Client: My target is a YCII-related domain-containing protein from the Terrabacteria group. The site spans a helical face, a loop and neighbouring strands, and my binder is an antibody Fv.

Target: MRYMLTFYAIEDEWMALPQSEREAGVADIGKWFAEHAGSGRIVEGHRLARGTKTVRLGRVRKKDLPMVSDGPFIEAKESVGSYAVVDVKDEDEAIAIAKRWPGGGAVEVRPVAD

Starting binder: VH: QVQLVQSGAEVKKPGASVKVSCKASGYTFDDYAIHWVRQAPGQGLEYMGWIKYSRDRANYAQKFQGRVTMTRDTSISTVYMEVRRLRSDDTAVYYCATIGEEPDVWGQGTLVTVSS VL: DIVMTQSPSSLSASVGDRVTITCRASQNDWGNLHWYQHEPGKAPKLLIYAGNNLQGGVTSRFSGSGSGTDFTLTISTLQPEDFATYYCLQIHYKPSTFGGGTKVDIK

Computed backbone of the complex, before any changes:
Amino acid sequence: MRYMLTFYAIEDEWMALPQSEREAGVADIGKWFAEHAGSGRIVEGHRLARGTKTVRLGRVRKKDLPMVSDGPFIEAKESVGSYAVVDVKDEDEAIAIAKRWPGGGAVEVRPVAD
Amino acid sequence: QVQLVQSGAEVKKPGASVKVSCKASGYTFDDYAIHWVRQAPGQGLEYMGWIKYSRDRANYAQKFQGRVTMTRDTSISTVYMEVRRLRSDDTAVYYCATIGEEPDVWGQGTLVTVSS
Amino acid sequence: DIVMTQSPSSLSASVGDRVTITCRASQNDWGNLHWYQHEPGKAPKLLIYAGNNLQGGVTSRFSGSGSGTDFTLTISTLQPEDFATYYCLQIHYKPSTFGGGTKVDIK
């Protein structure tokens, strides 16, 4: 079964760490990816750069004009820093590997629709 | 401890197929993948793909998609890698492995020779 | 595919030398990869995993460093058993890819 893991972080908390601790945190994230890639759980996953834009499309199945704005759709302290699509046995396994994410913040675990 | 034991060397003609077995023994890890890697004479290591040991899932490097099939028989703790439509440049030693921090275990290798 | 470029492709060295091998990834892969030692007729042996972690049972003469796209394997004091070919491997992005290898020969 496939799940999307969305890794939320608070950028201010990361930037408050000394640079050596930020580098160690990135290395720990890499180790998490290496472990689960080795076991064949990673379908894909990437670190995301800054520079979010939002395209508002309006109502479903209507021809409303699209609008583009800077920043995420919902303003919050938390932002998406990374994602992974994982292929695991069940939701319990998806949650178990998410619990070991070393980047802090929060992880959303969401099934991929068939 | 996991050990990986591969089938013996094979000699094939161009156009034939070869199926290499890789048997896991010792204590098993239900969620690991078996990776396949080859080395042609005078060449480096070439990654081929993986198959999940405990589930029917496989992934192939693009070069091998459509020619290589990986299968498993968990009742005998064995995975198989088949190469179809063999060419002379498929001559290589083929390895199965668990890749990563724990366990990282490699089979002994299987020489496949393709000659006319 | 992620291209892993190793350098040098070969080198000659004496017992006791310090040896440095580099690997460059064509894309950032979270700053980690594996290093393998390979002798003809034997299976590859993992030395360093996830960039800089020494595999259990591997001598501390081996060390890994680097991040982003640039990685280094170092052999602090070359021993007779270290004459082999060394490969970097990334497994983060599909498909996994090896570097081209670095052959370390007796001078």

Consultant: All structures and binding outcomes here are computed, with nothing measured at the bench. Numbering is sequential along each chain. Binder residues are labelled heavy or light; the rest are the target's. Each candidate modifies the baseline, the best design so far.

Client: Heavy R55 salt-bridges D87 and light I91 touches A37. Should I worry about R to N at heavy position 55 with I to V at light position 91?

Consultant: Yes, binding is predicted to worsen sharply, so the baseline stays. No reliable bound structure emerges to show why.

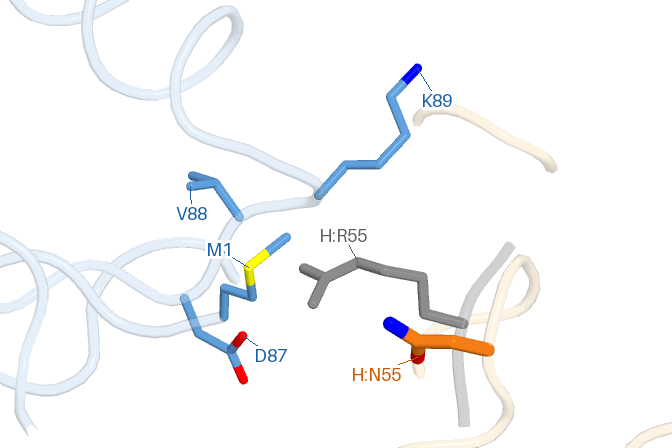
Heavy R to N at position 55, overlaid on the earlier pose near target D87 and V88 (old side chain gray, new orange, target blue). Each close-up shows one of several predicted models, with close polar atoms joined by dashes; the text counts only contacts that most of the models share.

Client: Heavy K52 contacts S39 and G40; heavy E101 grazes K31. Would K to R at position 52 with E to N at position 101 help or hurt?

Consultant: Help, the predictions say, and both carry forward. Heavy R52 salt-bridges D87 and hydrogen-bonds to the G40 and D87 backbones, while heavy N101 grazes E35. Arginine's branched tip may bridge these partners better, though neither change is isolated.

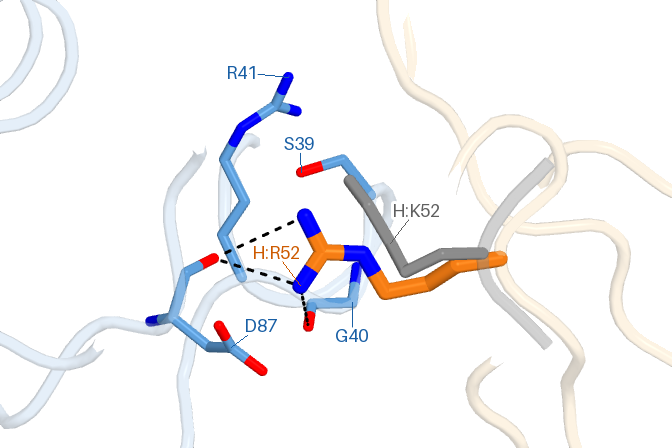
Heavy K to R at position 52, near target G40 and D87.

Client: Heavy A33 rests on S39, light Y49 on K31. How does recognition respond to A to Y at heavy position 33 with Y to D at light position 49?

Consultant: Predicted recognition suffers badly, with no dependable pose, so neither is kept. Tyrosine may crowd the target loop, or K31 may miss its aromatic partner.

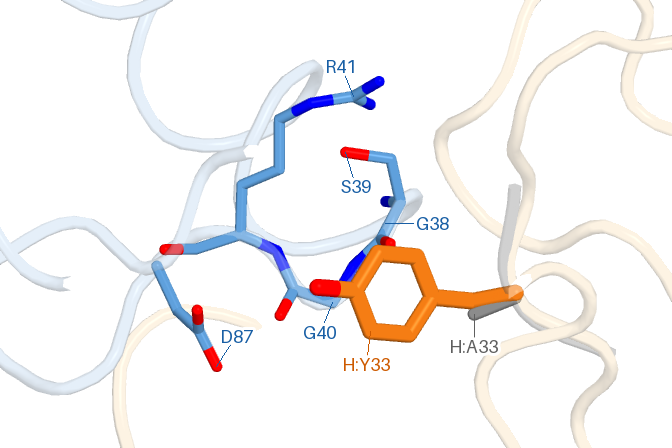
Heavy A to Y at position 33, overlaid on the earlier pose near target S39.

Client: Heavy R55 contacts D87 and V88; heavy N101 grazes E35. Could R to N at position 55 with N to R at position 101 damage binding?

Consultant: Yes, predicted binding worsens, and the baseline stands. Heavy N55 only brushes D87, heavy R101 brushes K31, and light W30 loses I29 and F33. Either change might have shifted the fit.

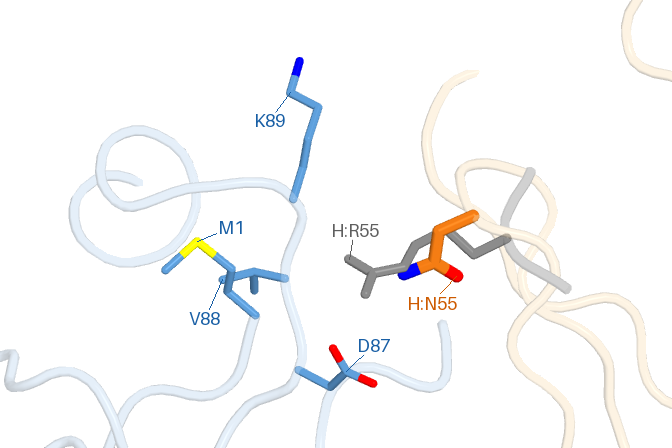
Heavy R to N at position 55, near target D87 and V88.

Client: Light W30 lies against I29, F33, H46, R47 and S82; light N52 skims A27. Would W to F at position 30 with N to R at position 52 help or hurt?

Consultant: Help, as modelled, so both join the baseline. Light R52 rests on A27, perhaps through its longer reach. Light F30 holds no steady contact, so the contacts explain this gain poorly.

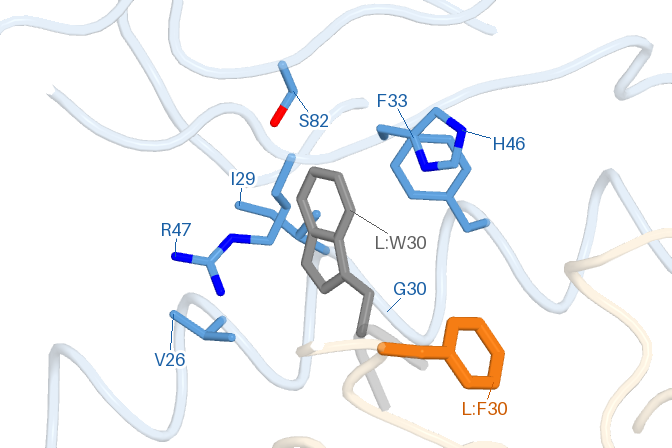
Light W to F at position 30, near target F33 and H46.

Client: Heavy A33 meets S39 and light R52 meets A27. How do A to G at heavy position 33 and R to L at light position 52 affect recognition?

Consultant: It is predicted to suffer greatly, and both are dropped. No trustworthy pose forms; shorter side chains may sacrifice packing.

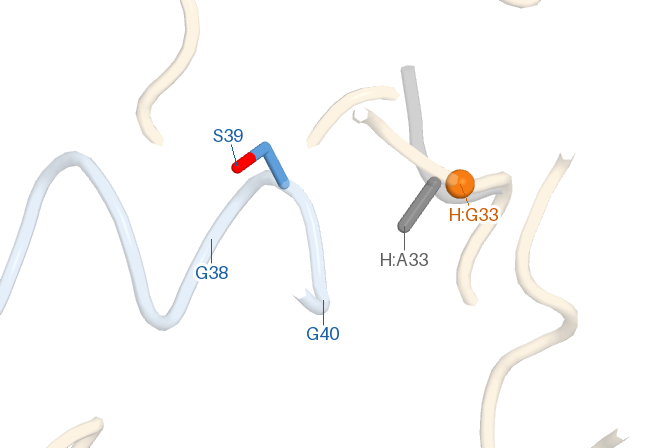
Heavy A to G at position 33, overlaid on the earlier pose near target S39.

Client: Light N32 hydrogen-bonds to the G30 backbone; light P95 has no steady contact. Should N to T at position 32 with P to A at position 95 worry me?

Consultant: No, predicted binding improves, making this the baseline. Light T32 touches G30 without that bond, and light A95 still lacks a partner. Light F30 gains S82 and W101, and heavy R57 bonds to the G40 backbone. The loops may settle better, through either change.

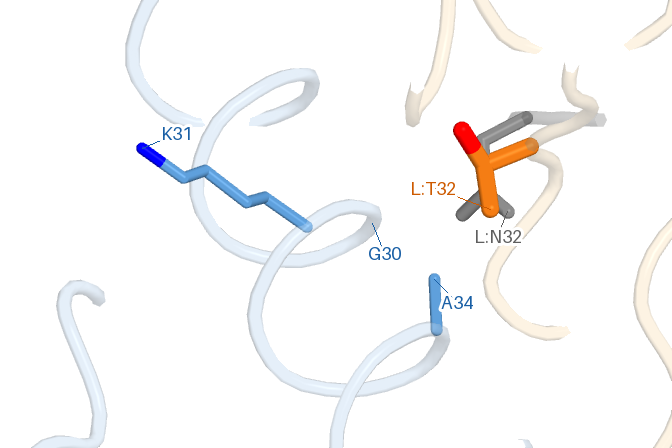
Light N to T at position 32, near target G30.

Client: Heavy Y53 has no stable contact; heavy R55 pairs with D87. Would Y to F at position 53 with R to S at position 55 help or hurt?

Consultant: Neither, really: predicted binding is similar, and the baseline stays. Neither new residue holds the target. That salt bridge seems dispensable here, perhaps because heavy R52 and heavy R57 also pair with D87.

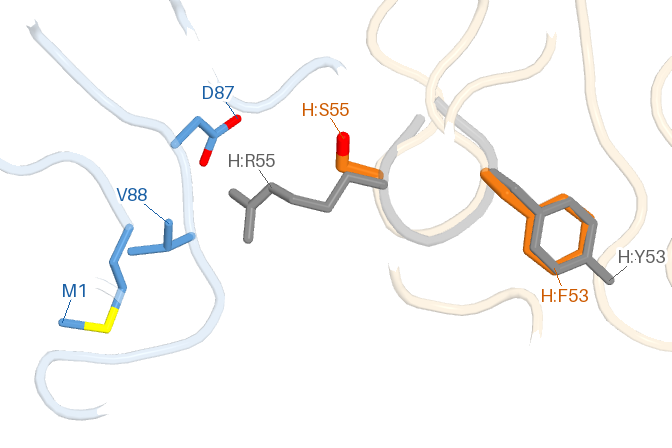
Heavy Y to F at position 53 and R to S at position 55, near target D87.

Client: Light F30 now nestles among I29, F33, G45, H46, R47, S82 and W101; light H92 skims F33 and A37. What happens to recognition with F to R at position 30 and H to Y at position 92?

Consultant: Predicted recognition falls steeply, so neither stays. Light R30 keeps only F33, and light Y92 brushes H46. A flexible, charged chain probably fills this pocket poorly.

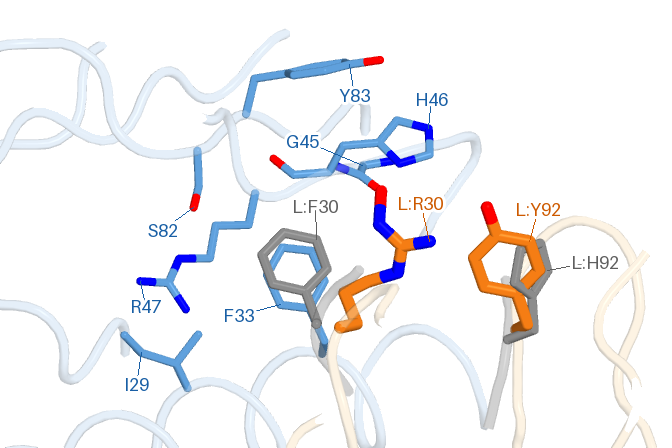
Light F to R at position 30 and H to Y at position 92, near target F33 and H46.

Client: Light I91 touches F33 and A34; light Y93 covers F33, I42, V43 and E44. Should I worry about I to K at position 91 with Y to Q at position 93?

Consultant: Yes, expected binding is far worse, and the baseline holds. There is no convincing pose, but polar replacements plausibly disrupt the hydrophobic cluster around F33.

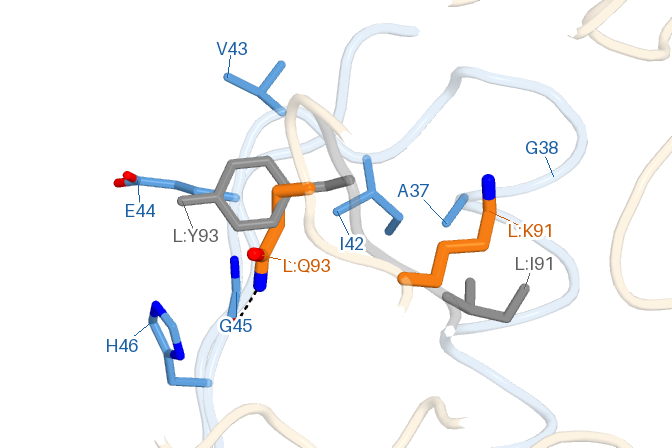
Light I to K at position 91 and Y to Q at position 93, near target A37 and V43.

Client: Light F30 occupies its pocket and light Y49 meets K31. Would F to L at position 30 with Y to Q at position 49 help or hurt?

Consultant: Hurt severely, by prediction, so both are discarded. Light L30 retains only F33, and light Q49 scarcely reaches K31. Hydrophobicity alone may not replace a broad ring.

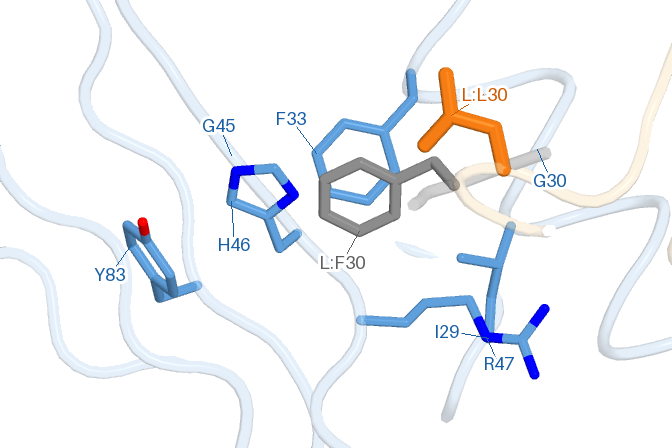
Light F to L at position 30, near target I29 and F33.

Client: Light D29 hydrogen-bonds to H46; light Y93 covers F33 and I42 through E44. How does recognition fare with D to S at position 29 and Y to R at position 93?

Consultant: Much worse in the predictions, leaving the baseline unchanged. Light S29 loses contact, while light R93 touches V43 and salt-bridges D87 but approaches positive R2. The new bridge apparently cannot offset the losses.

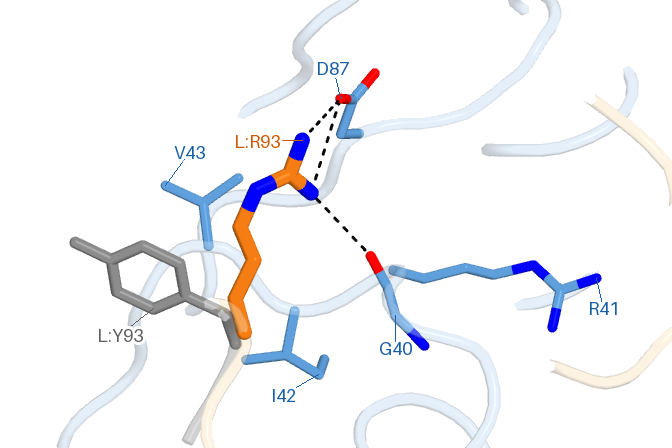
Light Y to R at position 93, near target V43 and D87, with the old binder overlaid on the new pose.

Client: Heavy W50 leans on G40, light R52 on A27. Could W to Y at heavy position 50 with R to L at light position 52 harm binding?

Consultant: Yes, modelled binding weakens, so neither is adopted. Heavy Y50 keeps G40, but light L52 hardly reaches A27, and light F30 loses S82 and W101, suggesting looser seating.

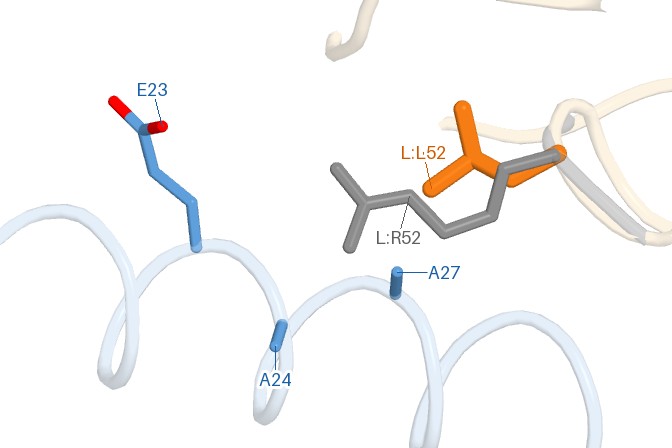
Light R to L at position 52, near target A27.

Client: Light T32 touches G30 and light A50 touches K31. Would T to I at position 32 with A to S at position 50 help or hurt?

Consultant: Hurt greatly, as computed; the baseline remains. Light I32 reaches F33 and A34, and light S50 bonds to the G30 backbone, but light F30 loses S82 and W101. Extra bulk may displace that ring.

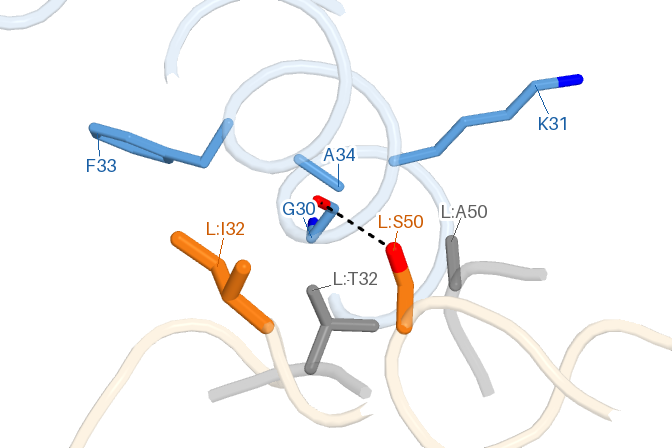
Light T to I at position 32 and A to S at position 50, near target G30 and F33.

Client: Heavy R55 pairs with D87; light I91 meets F33 and A34. What do R to N at heavy position 55 and I to D at light position 91 mean for recognition?

Consultant: A large predicted loss, so neither carries forward. Heavy N55 hydrogen-bonds to D87, while light D91 merely skims A34 and A37. Charge probably suits that nonpolar patch badly.

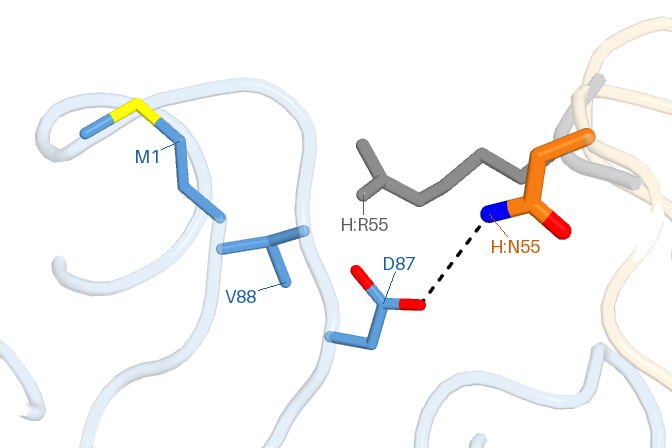
Heavy R to N at position 55, near target D87.

Client: Heavy R52 bonds to G40 and D87; light I91 meets F33 and A34. Should R to M at heavy position 52 with I to L at light position 91 concern me?

Consultant: Yes, predicted binding drops sharply, and the baseline stands. Heavy M52 touches G40 and R41 but loses the polar bonds, and light L91 keeps only A34. Both charge and branching may matter.

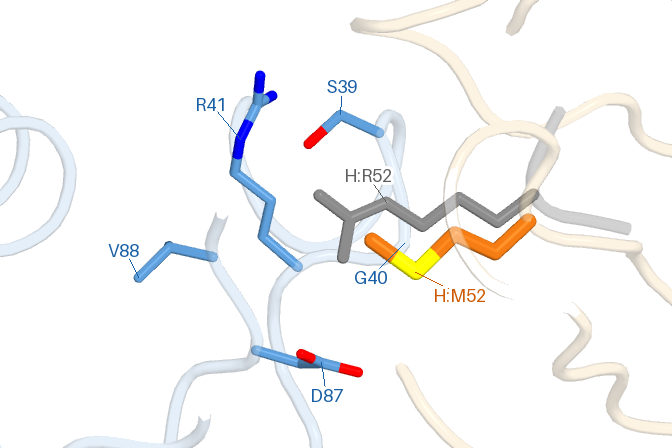
Heavy R to M at position 52, near target G40 and D87.

Client: Heavy A33 sits on S39, light T32 on G30. Would A to G at heavy position 33 with T to E at light position 32 help or hurt?

Consultant: Hurt badly, the predictions say, so neither is kept. Heavy G33 just grazes G38 and S39. Light E32 touches G30 and F33, while light I91 and light Y93 lose F33, possibly through crowding.

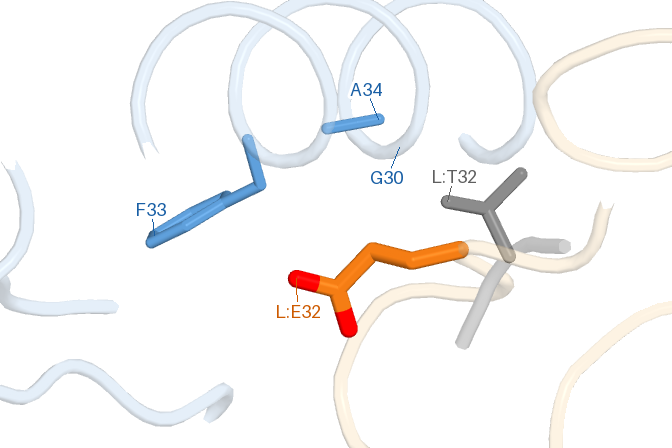
Light T to E at position 32, near target G30 and F33.

Client: Which design is best overall?

Consultant: The last baseline, predicted to bind far better than the start, with a confidently modelled interface. Its heavy chain carries K to R at position 52 and E to N at 101. Its light chain carries W to F at position 30, N to T at 32, N to R at 52 and P to A at 95.

Final binder: VH: QVQLVQSGAEVKKPGASVKVSCKASGYTFDDYAIHWVRQAPGQGLEYMGWIRYSRDRANYAQKFQGRVTMTRDTSISTVYMEVRRLRSDDTAVYYCATIGNEPDVWGQGTLVTVSS VL: DIVMTQSPSSLSASVGDRVTITCRASQNDFGTLHWYQHEPGKAPKLLIYAGRNLQGGVTSRFSGSGSGTDFTLTISTLQPEDFATYYCLQIHYKASTFGGGTKVDIK

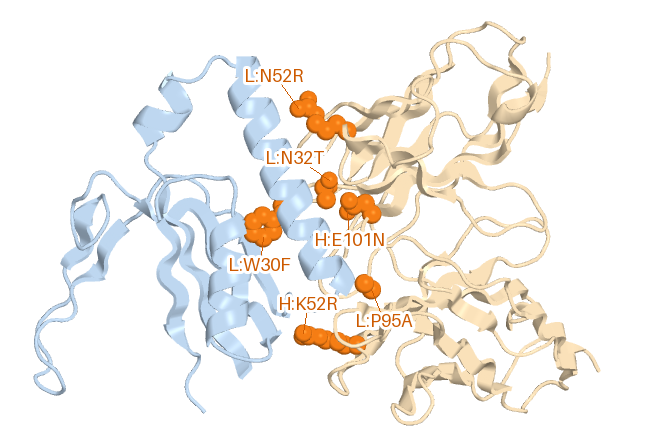
The final complex, target pale blue and binder pale orange, with changed side chains as orange spheres.

Client: So what does this target want?

Consultant: Changes came in pairs, so individual preferences are inferences. Around F33, the predictions favor aromatic light F30 and light Y93 with branched, nonpolar light I91. Along the helix they favor compact light T32 and light A50, aromatic light Y49 and long light R52, while light D29 hydrogen-bonds to H46.

At the target loop they favor small heavy A33 and broad heavy W50, with heavy R52 and heavy R57 offering hydrogen bonds to G40 and positive charge to D87. Heavy R55 looks less essential. They argue against charged or polar replacements in the F33 cluster, extra bulk beside G30, and trading broad packing for an isolated polar bond.